Client: The target is a DUF1273 domain-containing protein from Oscillospiraceae.

Target sequence: MREKTCCFTGHRVIPARSLPALAKELEQTLRRLIGAGVRYFGAGGALGFDTLAAETVLRLKGEYPGIRLILVLPCRDQTRGWREADVRRYRDILSRADKVVYTAERYSPGCMHRRNRHLVENSSVCVAYCTRETGGSAYTAQYARQRGLRLVLLGAGERPPSCAGGPSSL

Starting nanobody: QVQLQESGGGLVQAGGSLRLSCVASGRFDGEYIMVWFRQAPGKERKFVAAIPDEDGLYAESVKGRFTISRDNAKNTVHLQMNSLKPEDTAVYYCHSFNDPTDEEYWGKGTQVTVSS

A model of the two together, with the target as the first chain:
Amino acid sequence: MREKTCCFTGHRVIPARSLPALAKELEQTLRRLIGAGVRYFGAGGALGFDTLAAETVLRLKGEYPGIRLILVLPCRDQTRGWREADVRRYRDILSRADKVVYTAERYSPGCMHRRNRHLVENSSVCVAYCTRETGGSAYTAQYARQRGLRLVLLGAGERPPSCAGGPSSL
Amino acid sequence: QVQLQESGGGLVQAGGSLRLSCVASGRFDGEYIMVWFRQAPGKERKFVAAIPDEDGLYAESVKGRFTISRDNAKNTVHLQMNSLKPEDTAVYYCHSFNDPTDEEYWGKGTQVTVSS
């Protein structure tokens, strides 16, 4: 149900000083989207913002039992080379997700991008933590804009004016 | 470390064409997505085109006029720019990023000047 689905895109690393404000902004955003009828939340399984988003959705299920976390993962071995603590977090999220989709069986060039396209193509809203005009999160947000998704940009005080979907620079 | 070198810029009349190239060299760990950006005098750098797979992604201002293509055997990305307008005048930068790690690299840029 694309019209009731939100996806996430954002950086792999969140500065520690930014995390409390970002987490609060994200939760407030998700509560507003749930109130507007969004029921499905797609996350990509990456470190950083993807993990924060997935955990926030899982926590909000306690208040909103009708919402669902859908993991869209680029391959079955996404955590290859990750630290054990990060793998444990990933596995906890995986075990608590309502649905898991693998867009490929094994890692191959382009799998992260194909996973991101899948998320965007199956959503009507994209919540983005994008603090640079370049990089994977900026690229995914630009793709979402071209596909007609509603963009919700987090981290306004950290974001350059020209980041995807933003107003012209002033 | 990845190194990017643009070529193909120059002076051209409105309505004309140019073909930019970006050659990537150095060590590639994982997948790097190649992107074109441009920066007009006094303006911020803006996205132009990217080619993550076989299909290009374009800024609205260049759709139908610009075509991005990739030659993986030569680690080269091309930007064919047709029906050029004075508004396309800018320094064009090749940019590369690694999706899993957010590593980013920039070329030095190539000047494109479109006269009226």

Consultant: Every structure and binding effect here is a computed prediction, not a measurement.

Client: Numbering sequentially, the first candidate has tyrosine in place of the binder's Pro52, in CDR2. The starting design has no reliable pose to show contacts. How is binding affected?

Consultant: Positively, with a large predicted gain. Tyr52 lies against target Gly110 and His113 and hydrogen-bonds to Arg114 and the Gly110 backbone. Its ring and hydroxyl probably supply an anchor that proline cannot. This becomes the template, our best design so far.

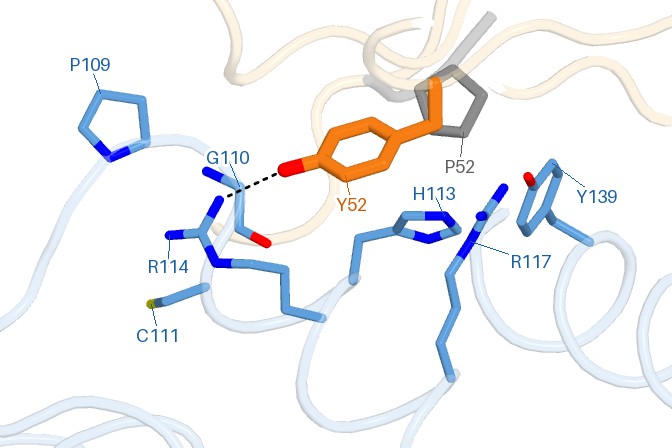
Tyrosine in place of Pro52 near target Gly110, His113 and Arg114, with the old side chain gray, the new orange and target residues blue. Only one of the repeated predictions is pictured each time, with dashes for its possible hydrogen bonds; the text counts only contacts that most of the models share.

Client: Tell me whether aspartates in place of Glu31 and Glu54 affect binding. Glu31, in CDR1, rests on target Pro109; Glu54, in CDR2, has no steady partner.

Consultant: They seem to: predicted binding improves greatly. Asp31 keeps Pro109 and hydrogen-bonds to target Tyr107 and the Gly110 backbone, while Asp54 stays free. Binder Gly30 and Asp53 also engage target Gly110 and Arg114, respectively. The shorter acid at 31 may fit this loop better, though neither swap is tested alone. Both enter the template.

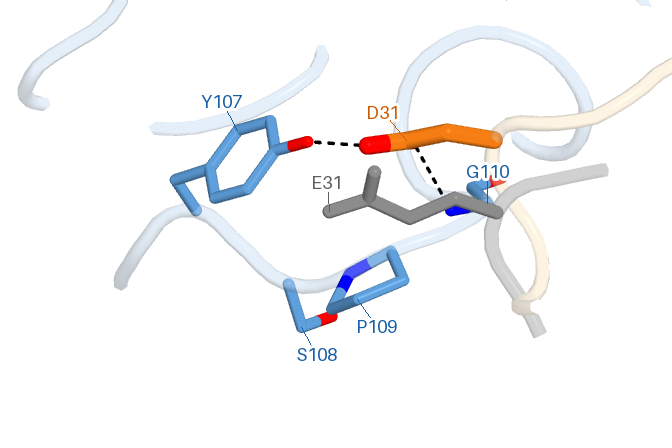
Aspartate in place of Glu31, beside target Tyr107, Pro109 and Gly110.

Client: In CDR3, Asp99 touches target Met112 and holds Arg12 by a salt bridge and a backbone hydrogen bond. Does glutamine in its place bind the target more firmly?

Consultant: No, about as firmly, by prediction. Gln99 loses only the salt bridge, suggesting that this charge is dispensable. The template stands.

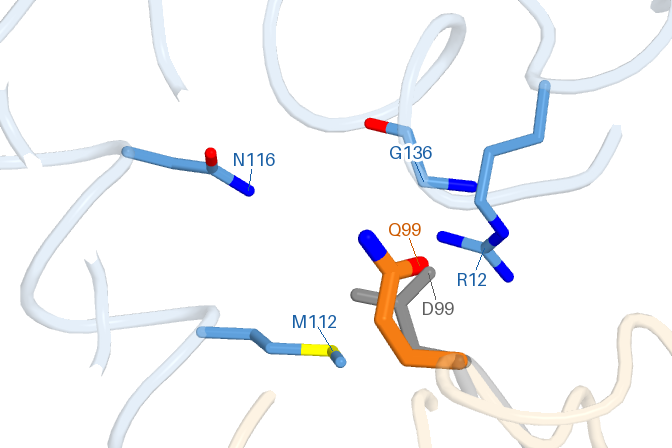
Glutamine in place of Asp99, near target Arg12 and Met112.

Client: With valine in place of that Asp99, and asparagine in place of Asp29, which touches target Pro109, would binding suffer?

Consultant: No, it is expected to hold steady. Asn29 loses its contact and binder Gly30 its backbone bond, but Val99 retains Met112 and the backbone bond to Arg12, which needs no particular side chain. Neither swap is kept.

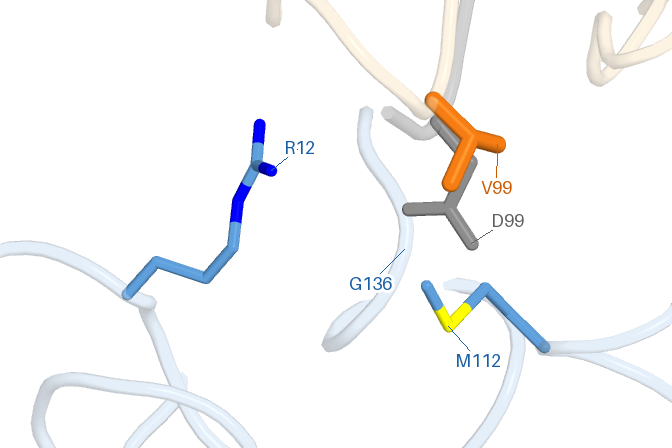
Valine in place of Asp99, near target Arg12 and Met112.

Client: Take tryptophan in place of Tyr52, glutamine in place of Asp55 and methionine in place of Phe97. Tyr52 now sits on target His113 and Tyr139, Asp55 bonds to His113, Arg117 and Tyr139, and Phe97 touches Gly135. Which binds more tightly, candidate or template?

Consultant: The template, by a wide computed margin. Trp52 reaches more of the target and Met97 keeps Gly135, but Gln55 trades its partners for target Tyr143. Added bulk may displace CDR2, though the blame cannot be divided.

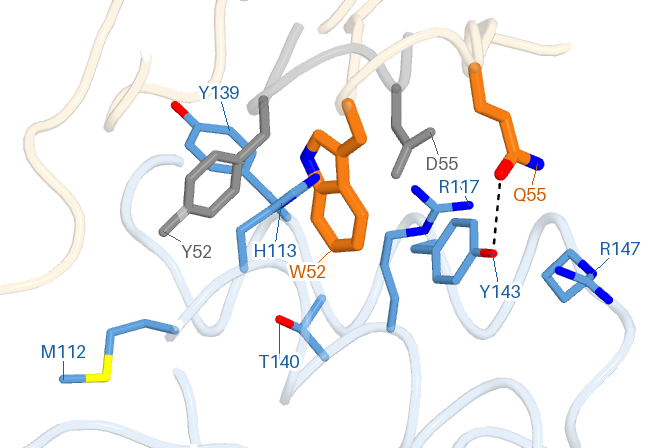
Tryptophan in place of Tyr52 and glutamine in place of Asp55, near target His113, Arg117, Tyr139 and Tyr143.

Client: CDR3's Asp102 forms a salt bridge with target Arg12. How does asparagine in its place affect binding?

Consultant: Negatively, with a steep predicted drop. Asn102 is similar in size but neutral, and finds no steady partner. Unlike the charge at 99, this one appears essential.

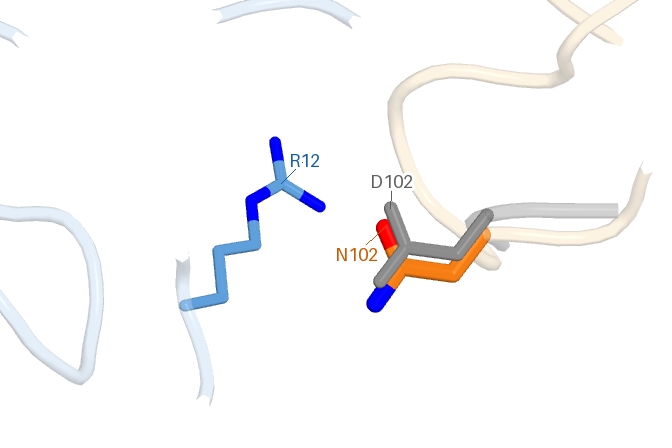
Asparagine in place of Asp102, with target Arg12.

Client: Tell me whether asparagine in place of Ile33 matters. That CDR1 residue nestles against target Gly135 and Tyr139.

Consultant: It seems to: modelled binding weakens sharply. Asn33 makes no lasting contact, and binder Asp29, Gly30 and Phe37 lose theirs. A polar amide probably suits this nonpolar patch poorly.

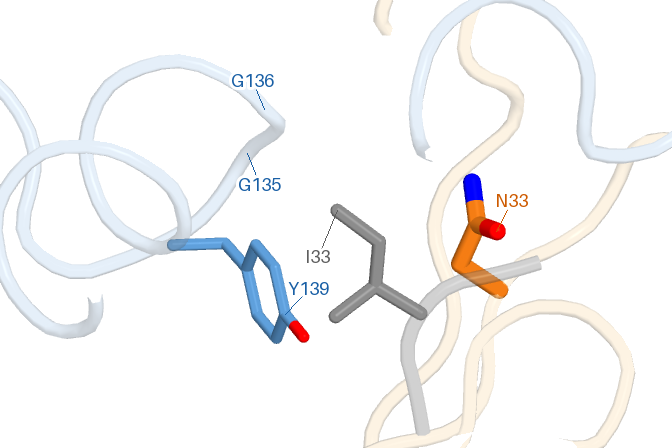
Asparagine in place of Ile33, near target Gly135 and Tyr139.

Client: I'm curious whether isoleucine in place of Asp55 holds the target more firmly. The aspartate hydrogen-bonds to target His113, pairs with Arg117 and bonds through its backbone to Tyr139.

Consultant: No, far less firmly, as predicted. Ile55 only leans on Arg117. Binder Asp53 switches from target Arg114 to Arg117, and CDR1 loses hydrogen bonds. Branching close to the backbone may unsettle the loop.

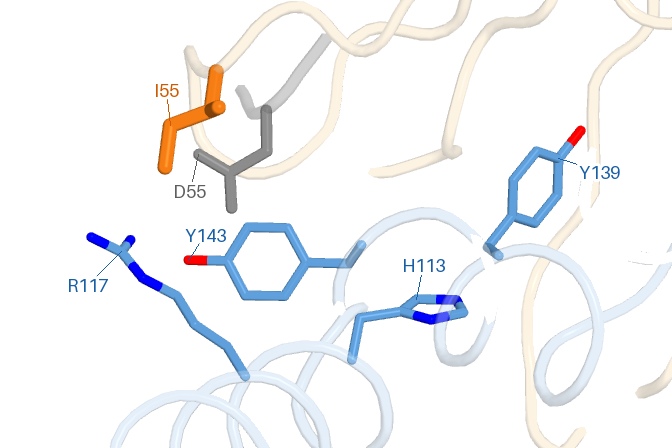
Isoleucine in place of Asp55, near target His113, Arg117 and Tyr139.

Client: Would binding suffer with alanine in place of Ile33, valine in place of Ala50 and phenylalanine in place of Tyr52? All three originals touch target Tyr139, with Ile33 also on Gly135 and Tyr52 on His113.

Consultant: Yes, heavily, the predictions say. Phe52 keeps both partners, but Ala33 merely grazes His113 and Val50 hardly reaches Tyr139. Looser packing around Tyr139 is a plausible cause, without singling out one swap.

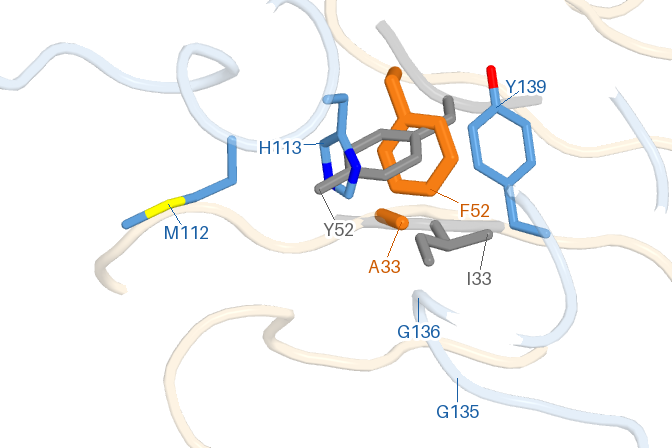
Phenylalanine in place of Tyr52 and alanine in place of Ile33, near target His113, Gly135 and Tyr139.

Client: Compare the template with glutamate in place of Asp29, phenylalanine in place of Leu57 and alanine in place of Asp99. Asp29 meets target Pro109, Asp99 meets Arg12 and Met112, and CDR2's Leu57 lies along Tyr139, Gln142, Tyr143 and Gln146. Which binds more tightly?

Consultant: The template, by far, in the predictions. The candidate has no dependable pose, so contacts cannot explain it. Since 29 and 99 have tolerated other swaps, I suspect the ring at 57 crowds the target helix.

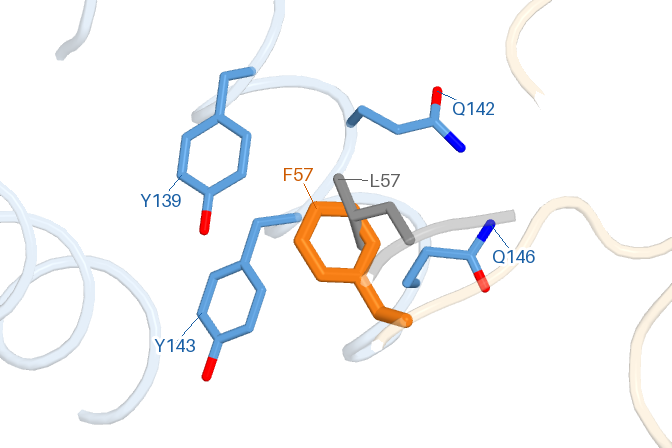
Phenylalanine in place of Leu57, with target Tyr139, Gln142, Tyr143 and Gln146.

Client: How is binding affected by glutamine in place of Leu57, on that helix, plus glycine in place of Asp99, by target Arg12 and Met112?

Consultant: Negatively: the computed loss is large, again without a trustworthy pose. The helix may need leucine's nonpolar shape, although glycine could also loosen CDR3.

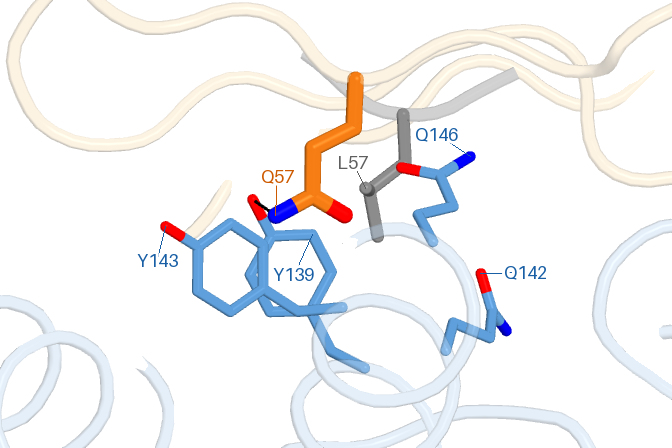
Glutamine in place of Leu57, with target Tyr139, Gln142, Tyr143 and Gln146.

Client: Tell me whether aspartate in place of Tyr52, which rests on target His113 and Tyr139, changes binding.

Consultant: It seems to: predicted binding weakens. Asp52 keeps both partners and adds a hydrogen bond to Tyr139 and a salt bridge to target Arg117. However, binder Phe37 leaves target Glu133, and binder Glu104 loses its salt bridge to Arg132. The new bonds apparently cannot make up for those losses and the missing ring.

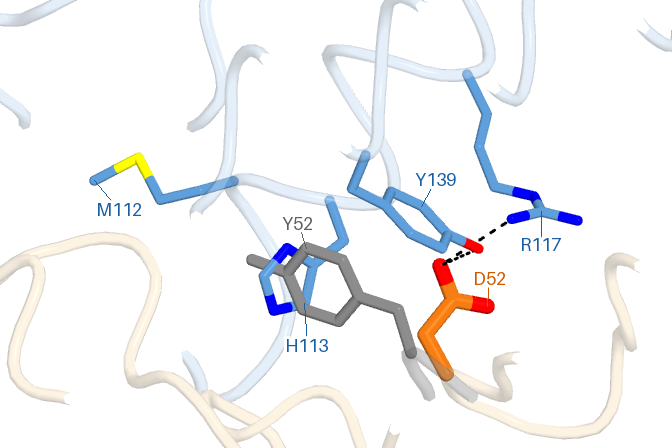
Aspartate in place of Tyr52, near target His113, Arg117 and Tyr139.

Client: Do glycine in place of Pro100 and arginine in place of Thr101 give a firmer hold? In CDR3, Pro100 touches target Met112 and bonds through its backbone to Arg12, which Thr101 just brushes.

Consultant: No, the expected hold is much weaker. The pose moves, Gly100 scarcely reaches Arg12, Arg101 has no stable partner, and CDR1 loses contacts. Lost rigidity or a positive charge near Arg12 could be responsible.

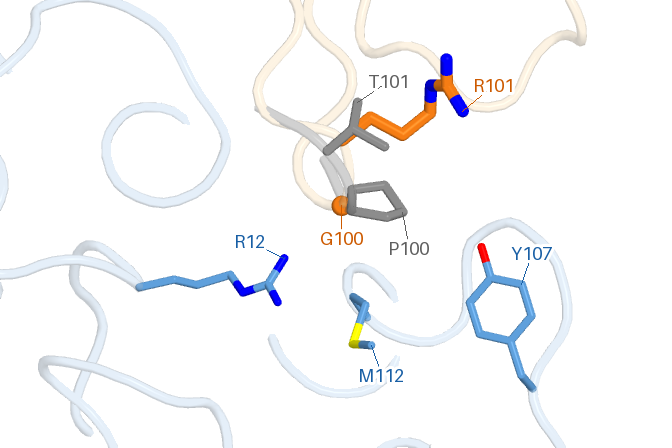
Glycine in place of Pro100 and arginine in place of Thr101, near target Arg12 and Met112.

Client: Would binding suffer with leucine in place of Gly30, alanine in place of Ile33 and phenylalanine in place of Tyr52? Gly30 shares a backbone bond with target Gly110, Ile33 touches Gly135 and Tyr139, and Tyr52 touches His113 and Tyr139.

Consultant: Yes, it is predicted to suffer. Leu30 exchanges the bond for packing on target Pro109, and Phe52 keeps its partners and adds Gly110. Ala33 loses contact, perhaps being too short, but no swap is isolated.

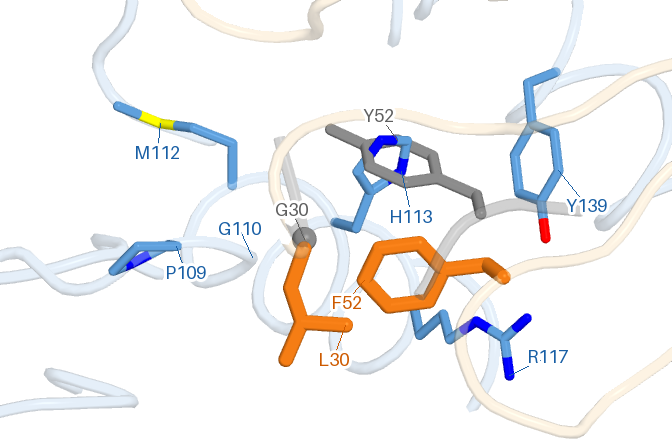
Phenylalanine in place of Tyr52 and leucine in place of Gly30, near target Pro109, Gly110, His113 and Tyr139.

Client: Consider aspartate in place of Gly30, leucine in place of Asp55 and valine in place of Asp99. Gly30 bonds to target Gly110, Asp55 to His113, Arg117 and Tyr139, and Asp99 to Arg12. Does candidate or template bind more tightly?

Consultant: The candidate, by prediction, so it becomes the template. Asp30 rests on target Pro109, and Val99 keeps its backbone bond to Arg12. Leu55 packs against target His113, Arg117 and Tyr143 and, unlike isoleucine, preserves the backbone bond to Tyr139. Binder Asp54 takes over the Arg117 salt bridge. That division of labor may explain the gain, though the swaps share the credit.

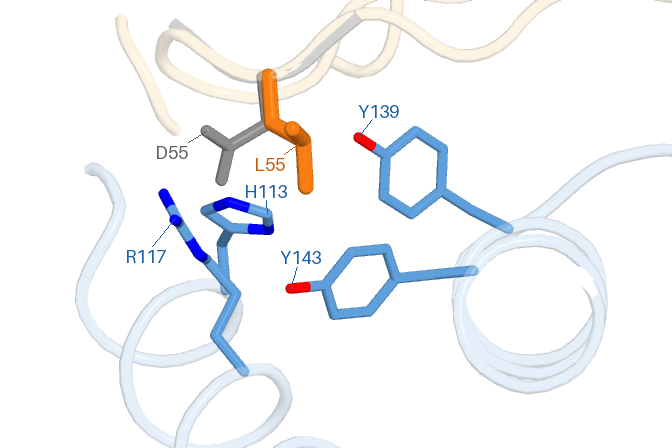
Leucine in place of Asp55, near target His113, Arg117, Tyr139 and Tyr143.

Client: Which design is best overall?

Consultant: This last one, with a confident modelled interface and far better predicted binding than the start. It carries Asp30, Asp31, Tyr52, Asp54, Leu55 and Val99.

Final sequence: QVQLQESGGGLVQAGGSLRLSCVASGRFDDDYIMVWFRQAPGKERKFVAAIYDDLGLYAESVKGRFTISRDNAKNTVHLQMNSLKPEDTAVYYCHSFNVPTDEEYWGKGTQVTVSS

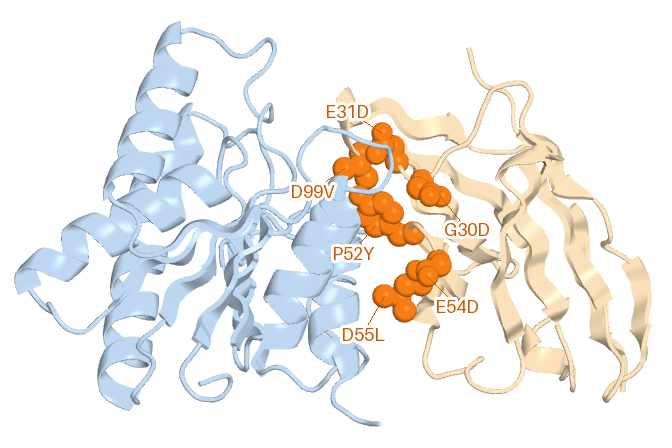
The final complex, target pale blue and binder pale orange, with side chains that differ from the start as orange spheres.

Client: What does this target want from a binder?

Consultant: The predictions favor acids facing its arginines, most clearly binder Asp102 at Arg12, along with Asp53 at Arg114, Asp54 at Arg117 and Glu104 at Arg132. They favor binder Ile33, Ala50, Tyr52, Leu55 and Leu57 packed around target Tyr139, and a short acid at binder position 31 bonding to target Tyr107 and Gly110. Binder position 99 accepts several side chains while its backbone holds Arg12.

They disfavor neutralizing binder position 102, asparagine at 33, aspartate at 52 and isoleucine at 55. Less certainly, since those swaps come in groups, they argue against shrinking Ile33, replacing Leu57 or disturbing Pro100 and Thr101.